# Tuning a nanobody against a Halocatena SDR family oxidoreductase

Target sequence: MAHDAFGGIDILVNNAGGSFGEDGKVHTVDTSTWEKSLGANLTGPYLCSREVIPLMAEGGGGSIVHVSTANALTGIGATAYSAAKAGLYALSRMIAVHYGPHDIRSNVISLGTIMTEQRQERMNNPPTETHQELLDEYPLGRFGWPEEVADTVLFLASSRSSFVTGVEFPVDGGLTAGLSQQFHRPVSNVEETPHRRSR

Starting nanobody: QVQLVESGGGLVQAGDSLRLSCAASGLTIDYARMGWFRQAPGREREFVASISSTGNTAYGTDSVKGRFAISRDNAKNTMYLQMNSLKPEDTAVYYCAALLITADLTAQIYWGQGTQVTVSS

Predicted complex (target, then binder):
């Protein structure tokens, strides 16, 4: 998304796309669903970036933020969607490396579950065991809020991140930082550090 | 919540200078593209100048470019428009505007109330 009413474009947020209903396992996903998912989630961001980059270069620089998913890192989501969203990592690095001399930065955020208004309504219906099991996998013990995503996008879009380019930036409550919560044993009591007892 | 408050307008003679200020509250201009627009009676609002979060500027017309200079002071959360060599055709209400990405990852434009600039011959 870009806005030129202000006589120039200096920020692009590639947040288009979504999962299509027949997206399933590798051997069962229909090729038309696969193609639609690549179109919406990878080709779209490519075409937007292709159009905006010359405008950013003419205007003295810019920042591109691609919205991807933690699913692309872990195999926990829809097949075609995850593959398309993973492609954004490479696209972003190509932009960062090749257009850095024009002061164009490009970064990817990888989202965990975000409590949009629509998702809040679904979560207020009788919750399922799957909802709680997914929640249990988050080290922070909760899902994210749209405002938390927006704060990260604003940081990456602004001069406060002027030396940050070509990175993948998880916004996922720690979901992808470790293995399942069943394998790591979170600290239940925080005690004083033992090595400080000599002081 | 978000407020943009313009000041520094007034009545001046052709050839004079004015400096407009836009003080922001409820948002941090560090993250916004800031701009000035103007509207003369009976005309549509027109783009005058803008400045990106990183300091890159744009100007609406050749007549404005070279006479007007936009700047920002992030520490004071304030944007300025220095207007030199003013002409009667610069007479308008001048509006501060901020373009910011909101929580739904869309662009939102916030507008000030406007300040009158009148340039007499």
């Amino acid at each position: 998304m870009a806005h030129d009413a202000f006589g120039g474009i200096d920020i692009l947020v590639n947040n288009a796309g979504g999962s299509f209903g027949e997206d399933g396992k590798v051997h069962t996903v229909d090729t038309s669903t696969w193609e639609k998912s690549l179109g919406a989630n990878l080709t779209g961001p490519y075409l937007c970036s292709r159009e905006v980059i010359p405008l950013m270069a003419e205007g003295g620089g810019g920042s591109i933020v691609h919205v991807s998913t933690a699913n692309a890192l872990t195999g926990i989501g829809a097949t075609a969607y995850s593959a398309a969203k993973a492609g954004l990592y490479a696209l972003s690095r190509m932009i960062a490396v090749h257009y850095g001399p024009h002061d164009i930065r490009s970064n990817v955020i990888s989202l965990g579950t975000i409590m949009t208004e629509q998702r809040q309504e679904r979560m207020n219906n009788p919750p399922t065991e799957t909802h709680q099991e997914l929640l249990d996998e988050y080290p922070l013990g909760r899902f994210g809020w749209p405002e938390e995503v927006a704060d990260t996008v604003l940081f990456l879009a602004s001069s406060r991140s002027s030396f940050v380019t070509g990175v993948e930036f998880p916004v996922d409550g720690g979901l992808t930082a470790g293995l399942s919560q069943q394998f790591h044993r979170p600290v239940s009591n925080v005690e004083e550090t033992p090595h400080r007892r000599s002081r | 919540q978000v407020q943009l408050v313009e000041s520094g307008g007034g009545l001046v003679q052709a050839g004079d200078s004015l400096r407009l200020s836009c003080a922001a509250s409820g948002l941090t201009i560090d993250y916004a593209r800031m701009g000035w627009f103007r509207q003369a009676p009976g005309r549509e609002r027109e783009f005058v100048a803008s400045i990106s979060s990183t300091g890159n500027t744009a100007y609406g017309t050749d007549s404005v470019k070279g006479r007007f200079a936009i700047s920002r002071d992030n520490a004071k959360n304030t944007m300025y428009l220095q207007m030199n060599s003013l002409k009667p055709e610069d007479t308008a209400v001048y509006y501060c505007a901020a373009l910011l990405i909101t929580a739904d990852l869309t662009a939102q434009i916030y507008w000030g109330q406007g300040t009158q600039v009148t340039v007499s011959s």

The site on this oxidoreductase includes helical Phe6, a hydrophobic patch around Val153 and Leu154, and loops bearing Asp10 and Arg160. Every structure and binding verdict here is computed, not measured.

Numbering runs sequentially along each chain, without an antibody scheme. Substituted residues are the binder's; those they touch are the target's. Each candidate is compared with the parent, the best design so far.

## Candidate 1

Q: Arg33 touches Phe6 and salt-bridges Asp10, Asn56 hydrogen-bonds Gly59's backbone, and Leu99 contacts His3 and Phe6. Is p.Arg33Lys with p.Asn56Tyr and p.Leu99Arg an upgrade?

A: No, a large predicted downgrade, with no reliable pose. Charge beside Phe6 may be costly, though no substitution is isolated.

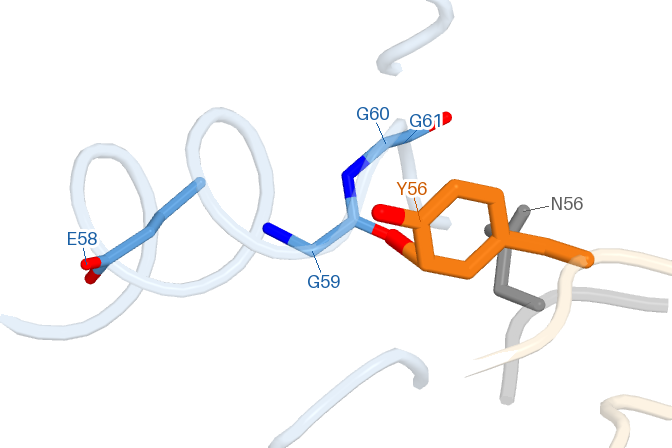
p.Asn56Tyr near target Gly59 and Gly60, with old side chains gray, new ones orange and target residues blue. Only one of the repeated predictions is pictured each time, with dashes for its possible hydrogen bonds; the text follows the consensus of the predictions, so the two can differ.

## Candidate 2

Q: Gly35 grazes Phe6; Leu105 rests against Asn15, Val149, Ala150 and Val153. Do p.Gly35Phe and p.Leu105Ser help or hurt?

A: They hurt predicted binding badly, leaving the pose uncertain. Phenylalanine may crowd, while serine gives up hydrophobic bulk.

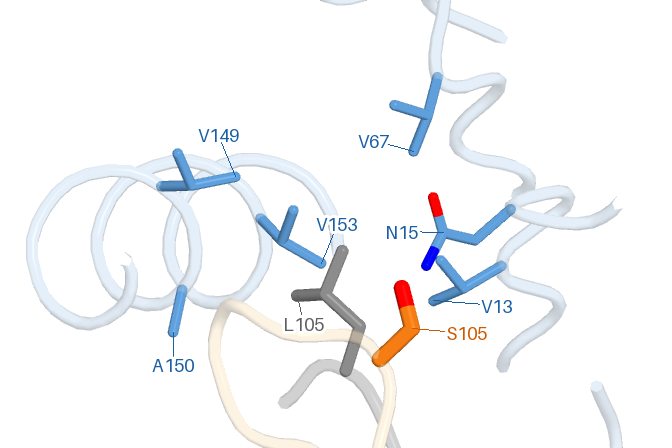
p.Leu105Ser overlaid on the parent's pose, near target Val149 and Val153.

## Candidate 3

Q: Arg33 pairs with Asp10; Ala58 touches Gly7. May I ask whether p.Arg33Tyr with p.Ala58Thr is bad news?

A: Yes, very bad for predicted binding. No dependable pose emerges, perhaps because tyrosine cannot supply the salt bridge.

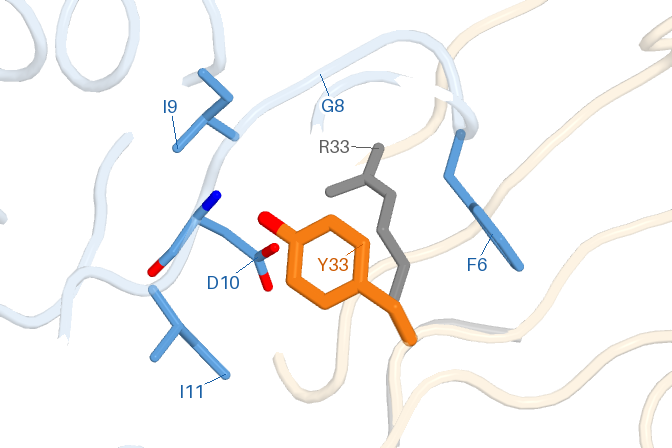
p.Arg33Tyr overlaid on the parent's pose, near target Phe6 and Asp10.

## Candidate 4

Q: Tyr31 contacts Leu154 and Ser158 and hydrogen-bonds Arg160, Arg33 pairs with Asp10, and Met34 brushes Phe6. Would p.Tyr31Leu, p.Arg33Tyr and p.Met34Phe make the complex more or less stable?

A: Much less stable in the model, which cannot place the binder confidently. Removing two polar links could explain it.

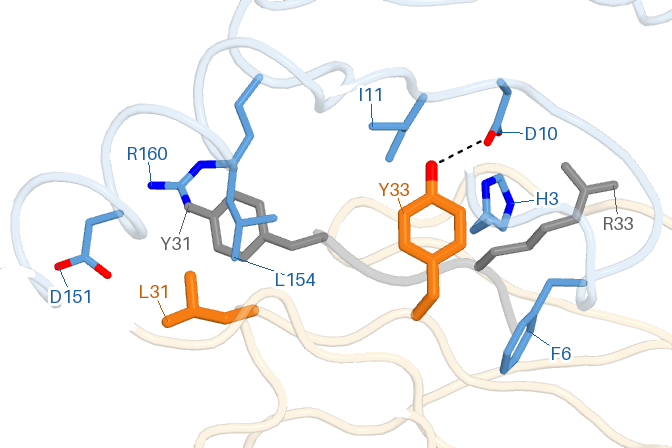
p.Arg33Tyr and p.Tyr31Leu near target Asp10, Leu154 and Arg160.

## Candidate 5

Q: Asp30 salt-bridges Arg160; Ser50 hydrogen-bonds Phe6's backbone. Should p.Asp30Gly with p.Ser50Phe keep, gain or lose binding?

A: A heavy loss is predicted, and the pose is unresolved. Neither new residue can reproduce its predecessor's polar bond.

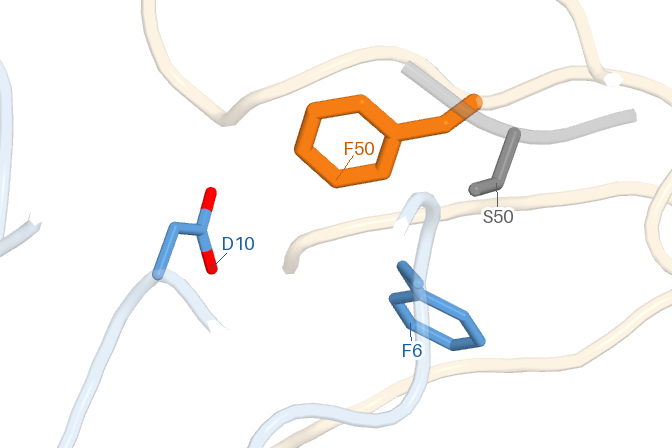
p.Ser50Phe near target Phe6 and Asp10.

## Candidate 6

Q: Tyr31 lies against Leu154, Ser158 and Arg160. What is the impact of p.Tyr31Glu on binding strength?

A: Predicted strength decreases sharply, without a trustworthy pose. This parent may depend on the ring's packing.

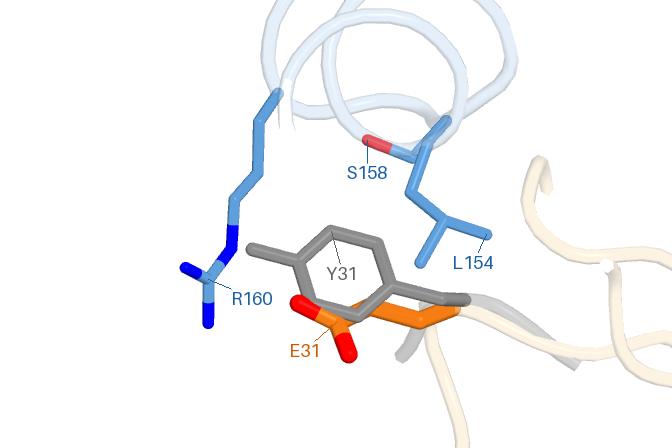
p.Tyr31Glu near target Leu154, Ser158 and Arg160.

## Candidate 7

Q: Ser53 skims Asp10 and Ala157 through Ser159, Asn56 bonds to Gly59, and Ala98 grazes Phe6. Is p.Ser53Gln with p.Asn56Tyr and p.Ala98Ile an upgrade?

A: No, a predicted downgrade. Gln53 hydrogen-bonds the backbones of Ala157 and Ser159, and Tyr56 that of Glu58. Ile98 still only grazes Phe6, and binder Thr54 loses Ser159. Extra hydrogen bonds evidently need not mean a better fit.

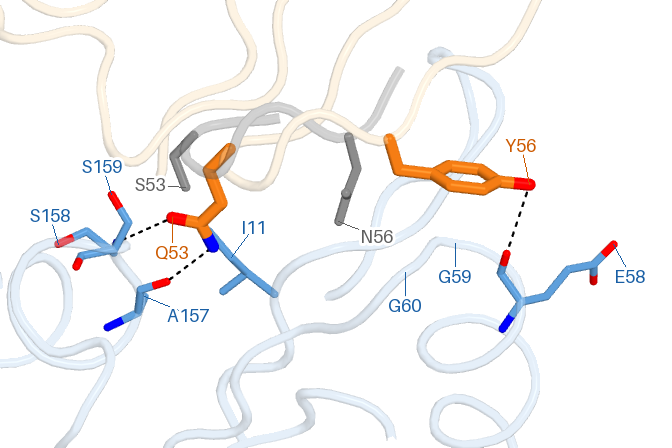
p.Ser53Gln and p.Asn56Tyr near target Glu58, Ala157 and Ser159.

## Candidate 8

Q: Tyr31 bonds to Arg160, Asn56 bonds to Gly59, and Leu99 touches His3 and Phe6. Do p.Tyr31Arg, p.Asn56Phe and p.Leu99Lys help or hurt?

A: They hurt greatly in the prediction, and placement is unreliable. Arg31 may repel Arg160, and lysine may suit Phe6 poorly.

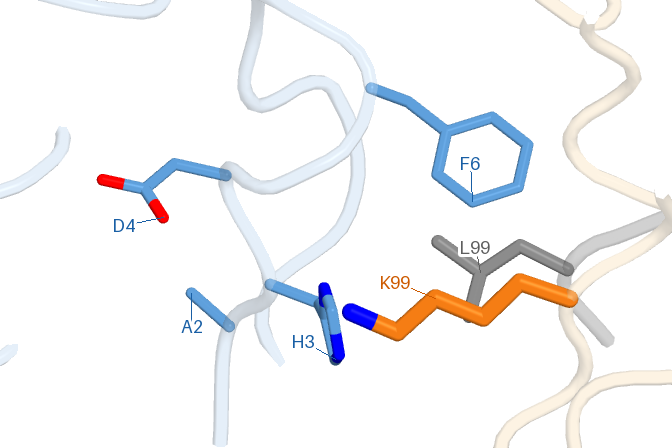
p.Leu99Lys overlaid on the parent's pose, near target His3 and Phe6.

## Candidate 9

Q: Thr54 touches Ser159, Asn56 meets Gly59 and Gly60, and Leu105 covers Val149 and Val153. Might p.Thr54Ser with p.Asn56Tyr and p.Leu105Val be bad news?

A: Yes, predicted binding weakens, with no convincing pose. Valine's shorter reach is one possible cause.

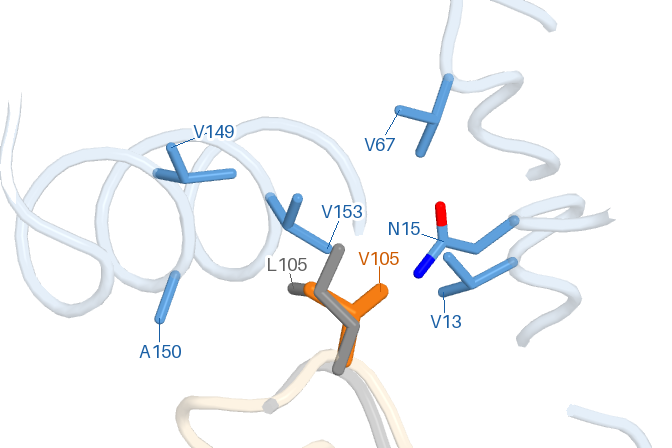
p.Leu105Val near target Asn15, Val149 and Val153.

## Candidate 10

Q: Arg33 pairs with Asp10, Ala97 touches Phe6, and Ile101 touches Val153. Would p.Arg33Met, p.Ala97Arg and p.Ile101Leu leave the complex more or less stable?

A: Far less stable, as modelled, and the pose is doubtful. Methionine lacks the charge for Asp10, and Arg97 may crowd Phe6.

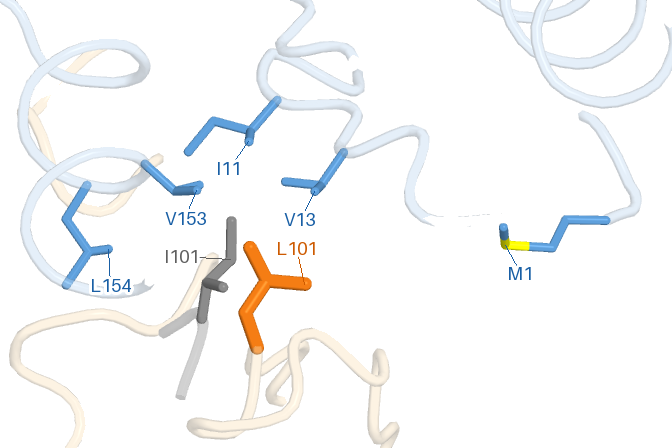
p.Ile101Leu near target Val13, Val153 and Leu154.

## Candidate 11

Q: Arg33 and Ser50 contact Phe6, while Leu105 contacts Val149 and Val153. Should p.Arg33Lys with p.Ser50Arg and p.Leu105Ile keep, gain or lose binding?

A: A large loss is expected, with no settled pose. Arginine may not fit serine's niche, though the two conservative changes could also matter.

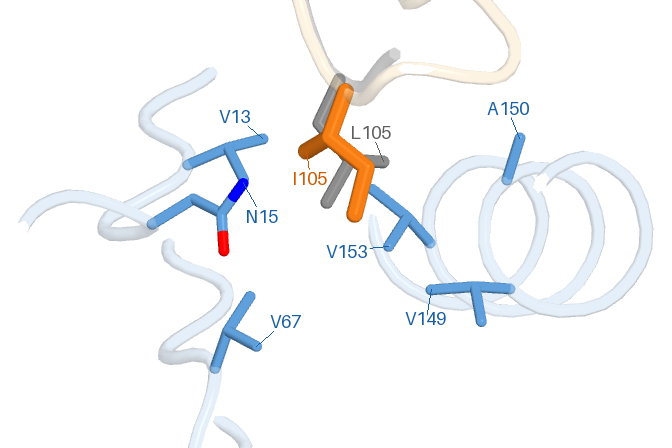
p.Leu105Ile near target Asn15, Val149 and Val153.

## Candidate 12

Q: Ser53 skims Asp10 and Ser158, Ile101 touches Val153, and Ala107 touches His3. How do p.Ser53Thr, p.Ile101Val and p.Ala107Leu affect binding strength?

A: Predicted strength increases, and all three enter the parent. Thr53 packs against Ser158, Val101 retains Val153, and Leu107 brushes His3 and Ile11. Fit may be subtly better, but credit cannot be divided.

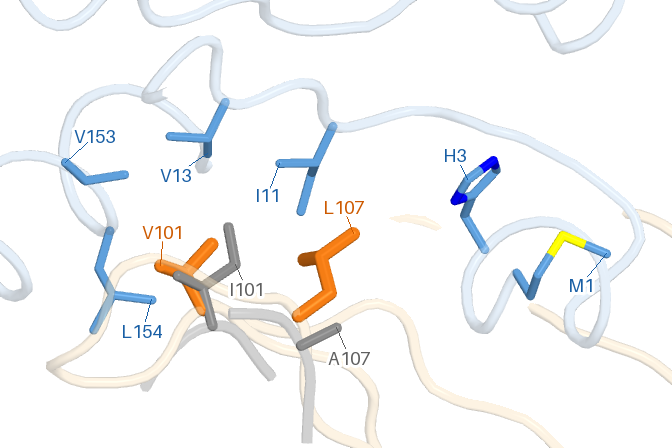
p.Ile101Val and p.Ala107Leu near target His3, Ile11 and Val153.

## Candidate 13

Q: Tyr31 contacts Leu154 and Arg160, Ala103 meets Pro146 and Glu147, and Leu105 covers Val149 and Val153. Is p.Tyr31Arg with p.Ala103Ser and p.Leu105Pro an upgrade?

A: No, a steep predicted downgrade, lacking a credible pose. Like charges may repel at Arg160, and proline may distort CDR3.

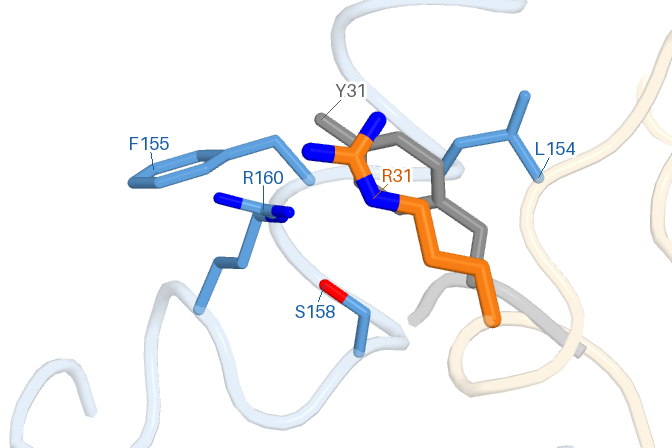
p.Tyr31Arg near target Leu154 and Arg160.

## Candidate 14

Q: Leu100 touches Leu154; Ala103 touches Pro146 and Glu147. Do p.Leu100Ala and p.Ala103Ile help or hurt?

A: They help predicted binding, and both are kept. Ala100 has no consistent contact, while Ile103 retains Pro146 and Glu147. Isoleucine may cover them more fully, though neither change is tested alone.

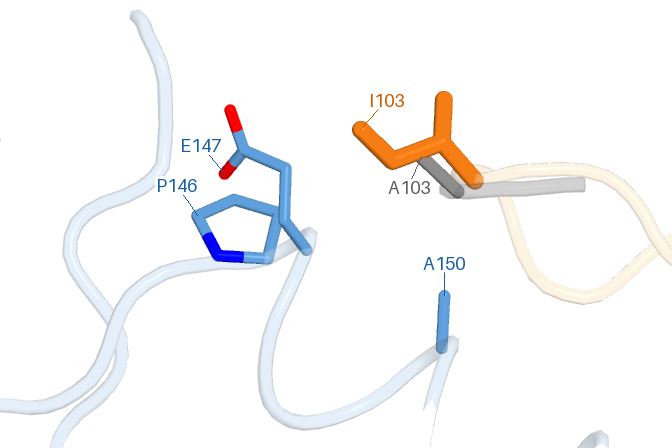
p.Ala103Ile near target Pro146, Glu147 and Ala150.

## Candidate 15

Q: Arg33 contacts Phe6, Gly8 and Asp10; Ser50 bonds to Phe6's backbone. May I ask whether p.Arg33Tyr with p.Ser50Asn is bad news?

A: Yes, predicted binding falls steeply and the pose becomes uncertain. Losing the Asp10 salt bridge is again a suspect.

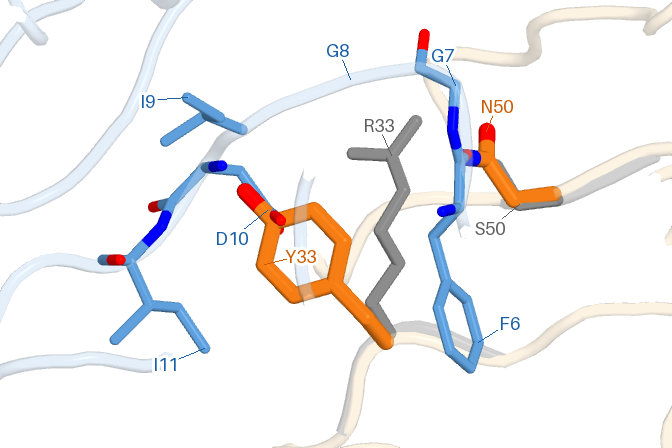
p.Arg33Tyr and p.Ser50Asn overlaid on the parent's pose, near target Phe6 and Asp10.

## Candidate 16

Q: Tyr31 contacts Leu154 and Ser158 and hydrogen-bonds Arg160. Would p.Tyr31Glu make this parent's complex more or less stable?

A: More stable, by prediction, so it is carried forward. Glu31 keeps Leu154 and takes over the Arg160 salt bridge from binder Asp30. Binder Thr53 gains Ile11 and a hydrogen bond to Asp10, and binder Leu99 reaches Ala2. The same substitution fares badly in candidate 6, so the intervening changes presumably let glutamate replace the ring.

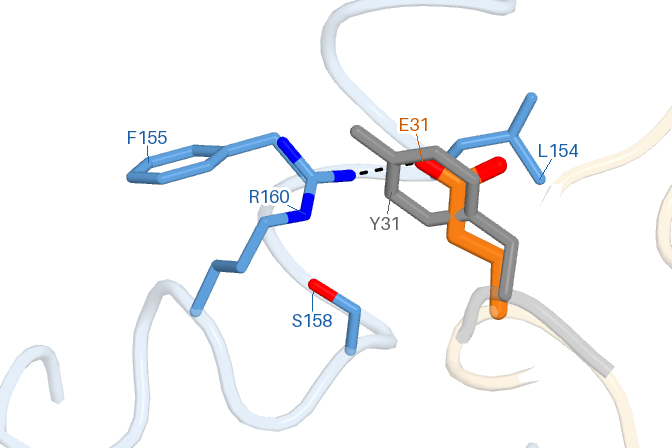
p.Tyr31Glu near target Leu154, Ser158 and Arg160.

## Candidate 17

Q: Ala98 only grazes Phe6. Should p.Ala98Val keep, gain or lose binding?

A: A large loss is predicted. Val98 still only grazes Phe6. Binder Glu31 gains Ser158, but binder Asn56 loses its packing against Gly59 and Gly60, and binder Leu99 loses Ala2. The branched side chain may shift the binding loops indirectly.

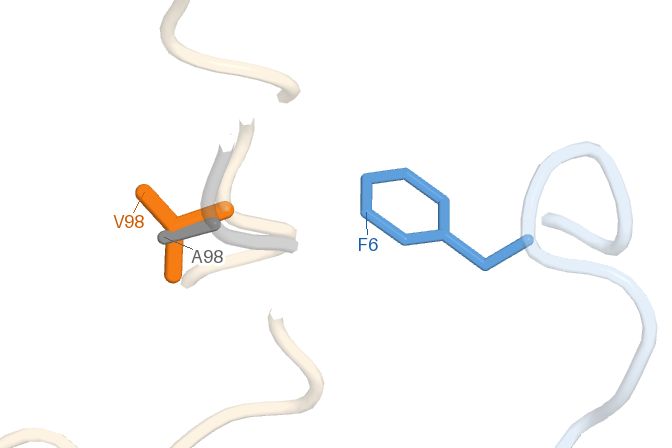
p.Ala98Val beside target Phe6.

## What this target wants

Candidate 16 is the best design, with a confidently modelled interface and predicted binding far better than the start. It carries p.Tyr31Glu, p.Ser53Thr, p.Leu100Ala, p.Ile101Val, p.Ala103Ile and p.Ala107Leu.

Final sequence: QVQLVESGGGLVQAGDSLRLSCAASGLTIDEARMGWFRQAPGREREFVASISTTGNTAYGTDSVKGRFAISRDNAKNTMYLQMNSLKPEDTAVYYCAALAVTIDLTLQIYWGQGTQVTVSS

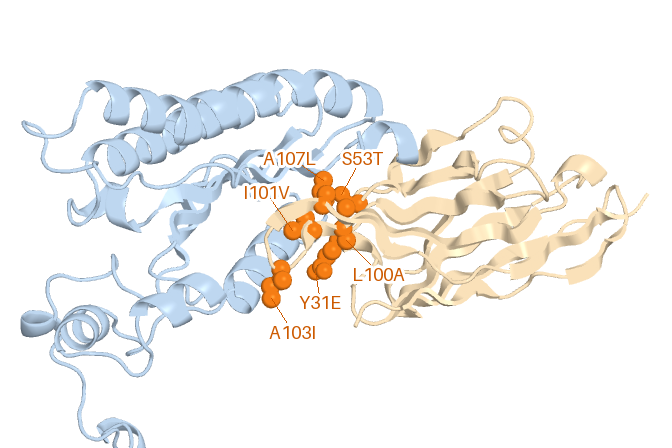
The final complex, with target pale blue, binder pale orange and substituted side chains as orange spheres.

The predictions favor enclosing target Phe6 with the binder's nonpolar Phe37, Phe47, Ala97, Leu99 and Ile109, while small, polar Ser50 bonds to its backbone. They favor aliphatic side chains along CDR3: binder Val101 against target Val13 and Leu154, Ile103 against Pro146, Leu105 against Val149 and Val153, and Leu107 against Ile11.

Charges are best matched: binder Arg33, supported by Thr53, faces target Asp10, and binder Glu31 faces target Arg160, although that glutamate is favored only in the later parent.

The predictions discourage branching at binder position 98. They also disfavor replacing binder Arg33, Ser50 or Leu105, placing aromatics at 56, or adding positive charge at 31 or 99, though those lessons come only from combined substitutions.